Researcher: The target is SarR, a bacterial helix-turn-helix transcriptional regulator. What is the site like?

Modeller: It is mostly helical, with adjoining strand and loop residues. A proline and two tyrosines offer nonpolar surface amid polar, largely positive side chains.

Researcher: The target sequence is: MSKINDINDLVNATFQVKKFFRDTKKKFNLNYEEIYILNHILRSESNEISSKEIAKCSEFKPYYLTKALQKLKDLKLLSKKRSLQDERTVIVYVTDTQKANIQKLISELEEYIKN

The starting binder, a 93-residue miniprotein, is: GGAMAARKIKRKILAKKIRKLIKKLRKILKKKKYSKKDKKELKKGAKELRKVIDELFKTYEADEDDDDYDKAEVRALENGYDVTDRVVDVVGQ

Modelled complex:
């Protein structure tokens, strides 16, 4: 990946990012926060991740994180439960099948990077 | 300014409505058996709960540059989603 060294590089990279999210929103009905969460889950070695960890890593506002997690659960791409230690804590978890489905979806999204 | 203050008041009102809907639905969900009337009330209540949740999100989207948030309001959103998930488990989509 080329470095961004001047305004032209920055503008071109920005257009590519905007095009990616516009096109993937149309095709998959997924936005930045949702794609971020899916990628984070895929890159995690654990099948369980607290919503607090996702919030810290992403810097998403908690209410946007809550909305994004629920949409992904509604789509059956992940599951939610409450922590046994602290019922205020939401735990995101995936089955092996759900993780495989996330991998497939991420691979489809990645085809839009090269175009 | 004044518009942001009005939206913060609206958030409190919406969060109270969310908590009332949660309480109503939880009472029905505690039953051992569900009548057709119970399932109809669960579906109606869950739809209304999701609408109120969406209204609350709209107030946050209007103030997206404000980093402040009320933890109790976020908890109400999470609990609201939990309850609507339980309704789906009982009555289906």
């Amino acid at each position: 990946m080329s470095k961004i060294n001047d305004i032209n590089d920055l503008v071109n990279a920005t257009f590519q990012v905007k095009k990616f999210f516009r096109d993937t929103k149309k095709k998959f009905n997924l936005n930045y926060e949702e794609i971020y969460i899916l990628n984070h889950i895929l890159r995690s070695e654990s099948n369980e991740i607290s919503s607090k960890e996702i919030a810290k890593c992403s810097e998403f506002k908690p209410y946007y994180l809550t909305k994004a997690l629920q949409k992904l659960k509604d789509l059956k791409l992940l599951s939610k439960k409450r922590s046994l230690q602290d019922e205020r804590t939401v735990i995101v978890y995936v089955t092996d099948t759900q993780k495989a489905n996330i991998q497939k979806l991420i691979s489809e999204l990645e085809e839009y990077i090269k175009n | 300014g004044g518009a942001m203050a009005a939206r913060k008041i609206k958030r409190k009102i919406l969060a109270k409505k969310i908590r009332k809907l949660i309480k109503k639905l939880r009472k029905i969900l505690k039953k051992k058996k569900y009548s057709k009337k119970d399932k109809k009330e669960l579906k109606k209540g869950a739809k209304e709960l999701r609408k109120v949740i969406d209204e609350l999100f709209k107030t946050y989207e209007a103030d997206e540059d404000d980093d402040d948030y009320d933890k109790a309001e976020v908890r109400a959103l999470e609990n609201g989603y939990d309850v609507t998930d339980r309704v789906v488990d009982v009555v289906g989509q």

How do they meet?

Modeller: Every structure and effect on binding here comes from computation rather than experiment. The binder's second and third helices and their connecting loop cover target P62, Y63 and T66, with salt bridges to target K67, K73, D74 and R82. Each variant makes replacements in the parent sequence, the best binder so far.

Researcher: What does E64→A + E73→N + E78→Q do?

Modeller: In the loop, binder E64 has a backbone hydrogen bond with target K61. On the third helix, E73 has no steady partner and E78 rests against target T66. Predicted affinity decreases. The backbone bond survives, but Q78 only grazes target T66, R82 and R88, so looser packing may contribute.

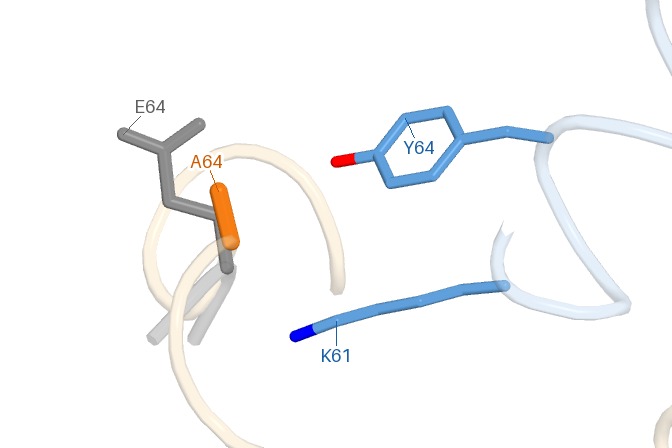
E64→A near target K61 and Y64, with the old side chain gray, the new one orange and target residues blue. In every panel, a dashed line is a polar contact in that particular model; the text follows the consensus of the predictions, so the two can differ.

Researcher: And F57→S + D85→E?

Modeller: Binder F57, on the second helix, lies against target Y63 and K67. D85, on the third, hydrogen-bonds to target Q70 and pairs with K73, close to the like-charged D74. This variant is predicted to bind far worse, with no reliable placement. Losing the aromatic ring or lengthening the acid could each be responsible.

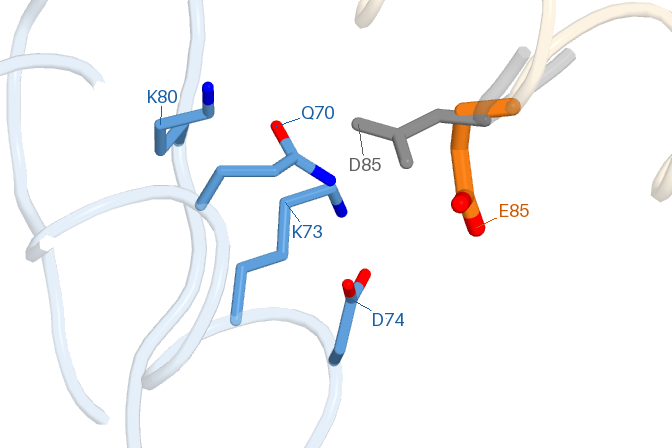
D85→E beside target Q70, K73, D74 and K80.

Researcher: How about Y34→H + L49→V + Y60→L?

Modeller: Of these, only Y60, on the binder's second helix, steadily touches the target, at Y63. Predicted affinity is essentially unchanged, and the parent sequence stays. Leucine keeps that contact, while binder D70 and E73 gain hydrogen bonds to target Y63. A ring seems dispensable at position 60.

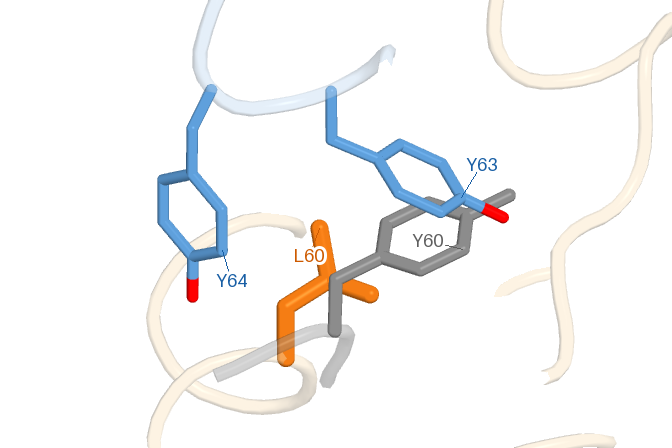
Y60→L beside target Y63 and Y64.

Researcher: What happens with D65→K + R75→D + D82→Q?

Modeller: Binder D65 brushes target K61 from the loop. On the third helix, R75 sits near the similarly positive target R88, and D82 forms a salt bridge with target R82. The modelled interface is about as good as before. Q82 still touches that arginine, and removing the repulsion may offset the lost bridge.

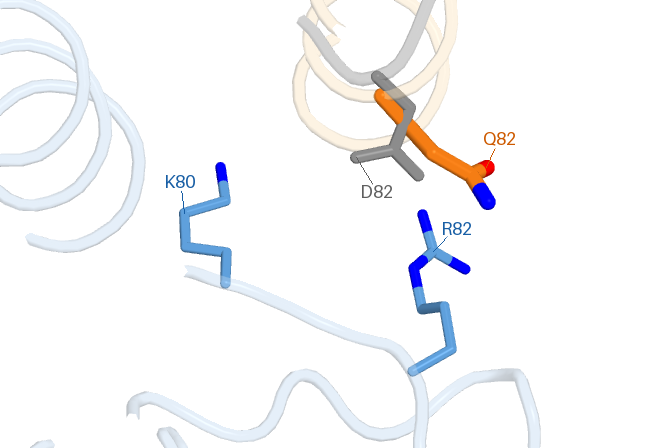
D82→Q near target K80 and R82.

Researcher: What about F57→V + Y69→W + D82→S?

Modeller: Binder F57 contacts target Y63 and K67, the loop's Y69 covers target P62 and Y63, and D82 pairs with target R82. The modelled interface deteriorates. Neither V57 nor W69 packs against target Y63, and S82 hardly reaches the arginine. Those losses probably outweigh packing gained elsewhere.

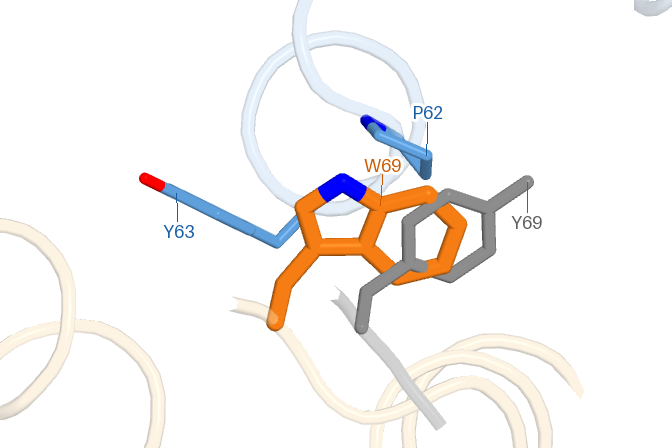
Y69→W beside target P62 and Y63.

Researcher: How does D65→S + Y81→Q + D85→E fare?

Modeller: Binder D65 grazes target K61, Y81 on the third helix lies across target T66 and Q70, and D85 engages target Q70 and K73. Predicted affinity decreases sharply, and no dependable arrangement emerges. Losing the ring at 81 may matter, although D85→E is again present.

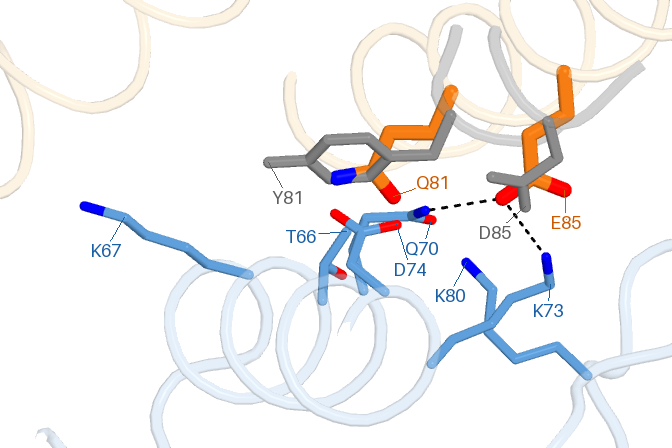
D85→E + Y81→Q near target T66, Q70 and K73.

Researcher: And E61→L + E78→R?

Modeller: Binder E61, on the second helix, forms a salt bridge with target K67, while E78 touches target T66. The variant is predicted to bind much worse. L61 trades the bridge for packing against target Y64, and R78 retains the threonine contact. Removing two acids and adding an arginine plausibly suits this positive surface poorly.

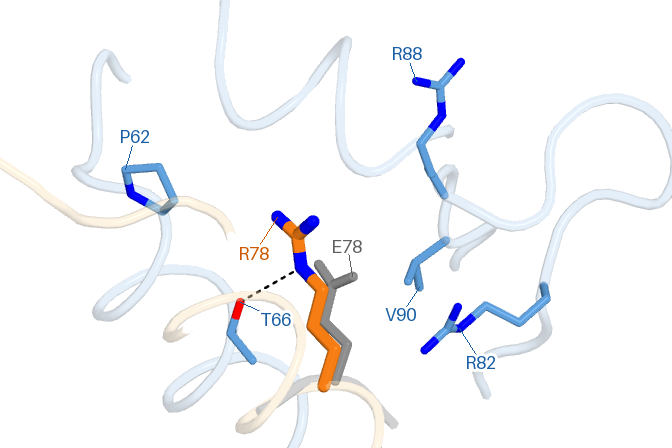
E78→R among target T66, R82 and R88.

Researcher: What comes of E61→D + L77→F?

Modeller: Binder E61 has that bridge to target K67, and L77, on the third helix, just reaches target Y63 and T66. Predicted affinity holds about level. F77 packs against both, and D61 hydrogen-bonds to target Y64. Losing the bridge and binder Y69's contact with target Y63 may cancel those gains.

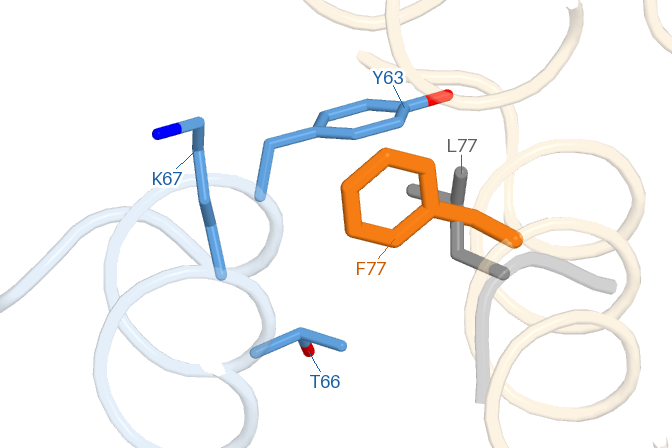
L77→F beside target Y63, T66 and K67.

Researcher: What about L77→M + Y81→F?

Modeller: Binder L77 skims target Y63 and T66, while Y81 rests on target T66 and Q70. The modelled interface improves, and this becomes the parent sequence. M77 settles against target Y63, and F81 keeps the ring's contacts. Binder R50 gains packing with target Q70 and E78 a hydrogen bond to target T66, though E61 loses its bridge. Flexible methionine may fit better than branched leucine, but the two replacements cannot be credited separately.

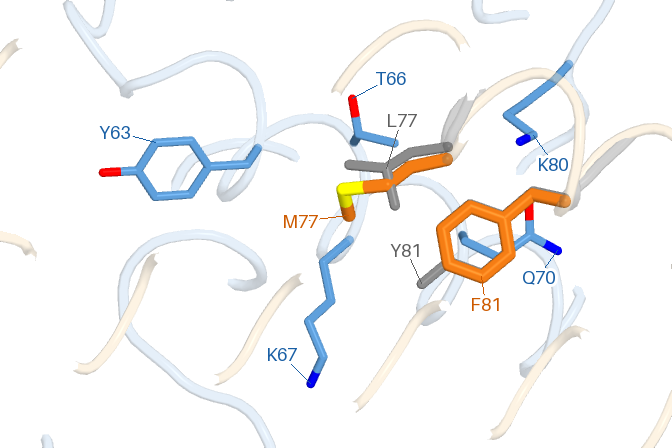
Y81→F + L77→M near target Y63, T66 and Q70.

Researcher: From there, what does F57→T + R75→K + F81→E do?

Modeller: Binder F57 now contacts target Y63, Y64 and K67, R75 is near target R88, and F81 covers target T66 and Q70. Predicted affinity decreases greatly, leaving the binder's position uncertain. Exchanging two rings for polar side chains probably removes important packing.

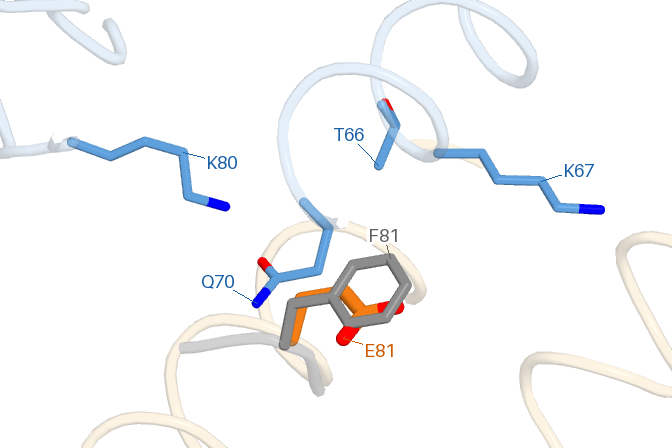
F81→E near target T66, K67, Q70 and K80.

Researcher: And E78→W + F81→Y?

Modeller: Binder E78 hydrogen-bonds to target T66, and F81 touches target T66 and Q70. The variant is predicted to bind about equally well and is not kept. Those contacts persist, and W78 also reaches target L69 and V90. There appears to be room for bulk here, but the extra contacts bring no evident benefit.

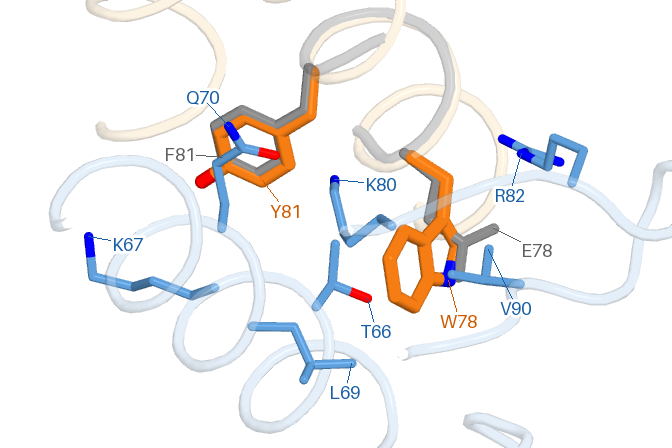
E78→W + F81→Y among target T66, L69, Q70 and V90.

Researcher: How about R50→H + F57→L + D66→W?

Modeller: Binder R50, on the second helix, touches target Q70 and pairs with D74. Binder F57 meets target Y63, Y64 and K67, and the loop's D66 has a backbone hydrogen bond with target K61. The modelled interface deteriorates severely, with no trustworthy placement. Three contact points change together, so the cause is unresolved.

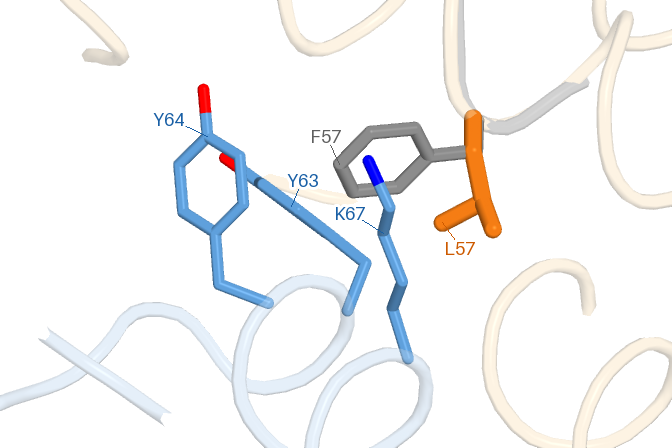
F57→L beside target Y63, Y64 and K67.

Researcher: What happens with G1→S + E78→Q + F81→Y?

Modeller: Binder G1 has no lasting target contact, E78 hydrogen-bonds to target T66, and F81 lies over target T66 and Q70. Predicted affinity stays much the same. Q78 and Y81 keep their packing, and binder M77 adds contact with target T66. The hydrogen bond from 78 disappears, suggesting it is dispensable.

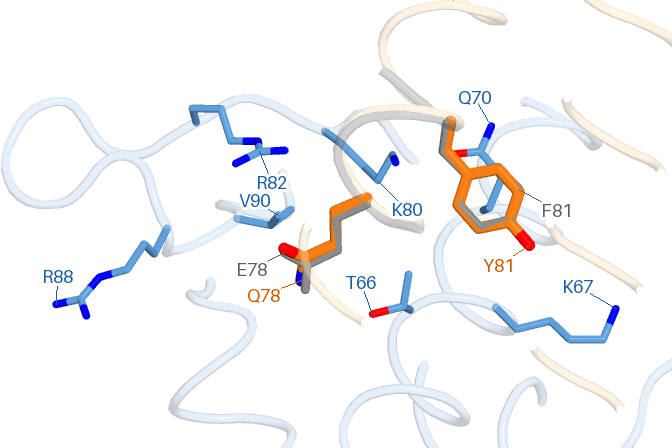
F81→Y + E78→Q near target T66, Q70 and R82.

Researcher: And Y60→L + E73→N + E78→Q?

Modeller: Binder Y60 touches target Y63, E73 lacks a steady partner, and E78 bonds to target T66. Predicted affinity increases, making this the parent sequence. L60 and Q78 maintain packing, N73 stays unengaged, binder M77 gains target T66, and binder D66 loses its backbone bond. These contacts do not readily explain the gain. All three replacements appear in earlier variants without benefit, so context seems to matter.

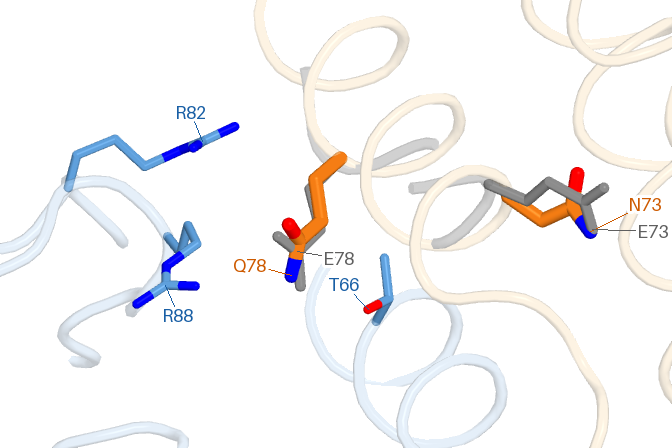
E78→Q + E73→N with target T66, R82 and R88.

Researcher: What does L60→Y + Y69→Q do?

Modeller: Both binder residues touch target Y63, and Y69 also covers target P62. The result is predicted to bind far worse. Y60 keeps its packing and adds a backbone bond with target Y64, but Q69 makes no steady contact, and binder E64 and D67 lose their links to target K61. The ring at 69 may help seat the whole loop.

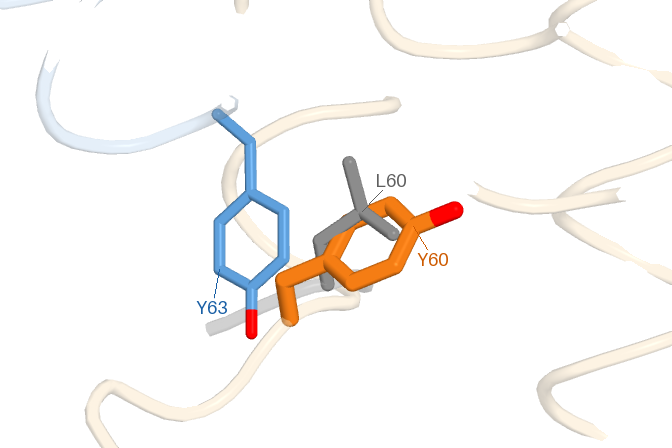
L60→Y beside target Y63.

Researcher: How does M77→L + F81→L + D82→G fare?

Modeller: Binder M77 covers target Y63 and T66, F81 covers target T66 and Q70, and D82 pairs with target R82. The modelled interface deteriorates greatly, and the binder shifts. L77 keeps both partners, but L81 retains only target Q70, the bridge disappears, and binder F57 leaves both target tyrosines. A smaller side chain at 81 and helix-weakening glycine may together unseat the third helix.

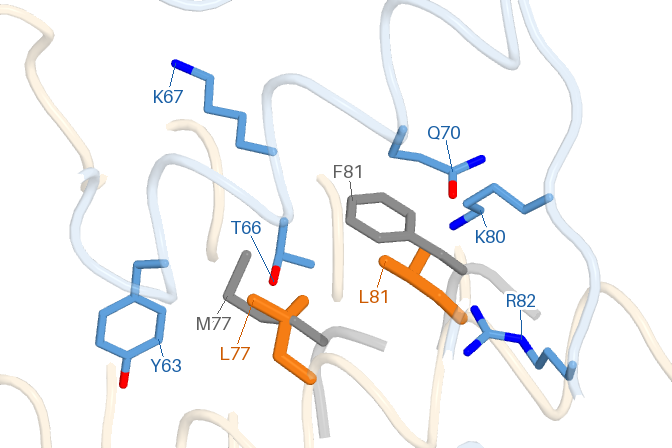
F81→L + M77→L near target Y63, T66 and Q70.

Researcher: What about L60→E + D85→E?

Modeller: Binder L60 rests on target Y63. Binder D85 now bonds to target Q70, touches K73 and pairs with K80, near D74. There is a large decrease in predicted affinity. Yet E60 keeps its packing and adds a bridge to target K61, while E85 retains the favorable contacts. Binder D67 loses its own bridge to that lysine, but the contacts do not explain so large a drop.

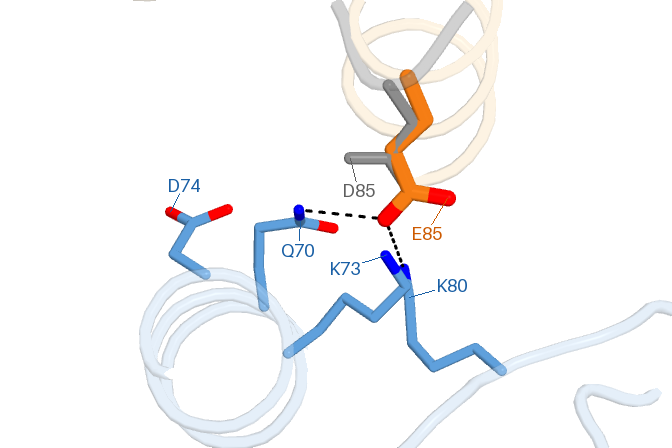
D85→E among target Q70, K73, D74 and K80.

Researcher: And F57→V + E64→Y + F81→Y?

Modeller: Binder F57 meets target Y63, Y64 and K67, E64 hydrogen-bonds to target K61 and Y64, and F81 covers target T66 and Q70. This variant is predicted to bind much worse. V57 reaches only target Y64, and the new tyrosine at binder position 64 leans on target K61 without either bond. Binder Y81 keeps its contacts and adds target K67. Since F81→Y also occurs in neutral variants, the other two are likelier causes.

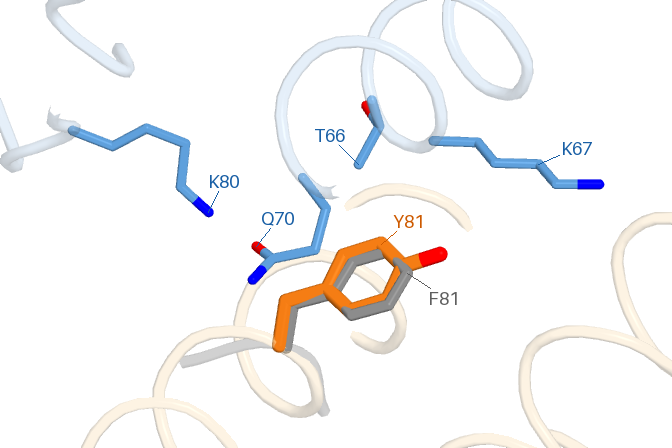
F81→Y beside target T66, K67, Q70 and K80.

Researcher: What comes of F57→E + E64→R + D85→E?

Modeller: Binder F57 lies against the target tyrosines and K67, E64 bonds to target K61 and Y64, and D85 engages target Q70, K73 and K80. Predicted affinity decreases steeply, and no convincing complex forms. A charge replacing the ring and an arginine near target K61 could both hurt, as could the longer acid.

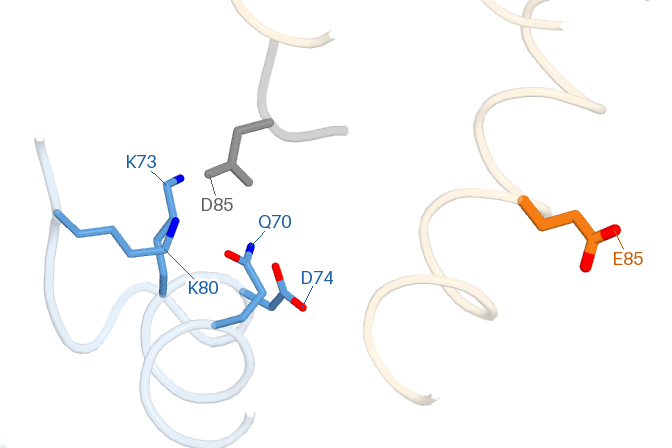
D85→E, with the variant laid onto the parent sequence's pose, near target Q70, K73, D74 and K80.

Researcher: Which design is best overall?

Modeller: The one carrying Y60→L + E73→N + L77→M + E78→Q + Y81→F. It is predicted to bind far better than the start, with a confidently modelled interface.

Its sequence is: GGAMAARKIKRKILAKKIRKLIKKLRKILKKKKYSKKDKKELKKGAKELRKVIDELFKTLEADEDDDDYDKANVRAMQNGFDVTDRVVDVVGQ

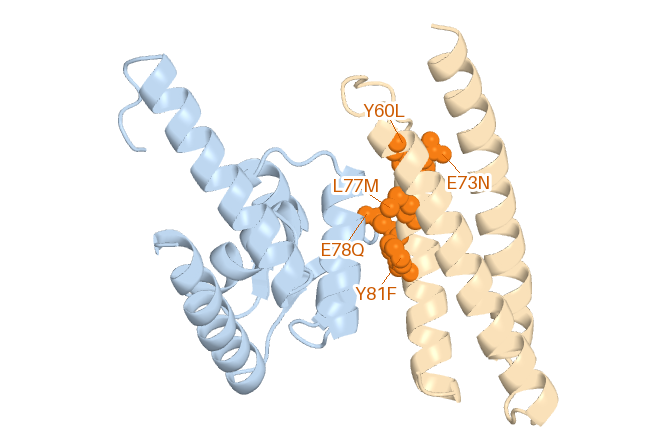
The whole final complex, with the target pale blue, the binder pale orange and side chains that differ from the start as orange spheres.

Researcher: What does this target want from a binder?

Modeller: The predictions favor a nonpolar strip over the target helix from P62 to Q70. On the binder, that means phenylalanine at 57 against target Y63, Y64 and K67, tyrosine at 69 and valine at 74 over target P62 and Y63, and phenylalanine or tyrosine at 81 across target T66 and Q70. Binder L60 and M77 complete the packing around target Y63.

Around that strip, they favor complementary polar groups: binder E64 and D67 by target K61, binder N79 and D82 by target R82, binder D85 by target Q70 and K80, and binder R50 opposite target D74. Binder position 78 accommodates glutamine, glutamate or tryptophan.

They disfavor replacing binder F57 or Y69, removing the ring at 81, putting arginine at 78, or lengthening D85 to glutamate. Every variant with one of those changes is predicted to bind worse, although each also carries other replacements, so the blame on any single position remains an inference.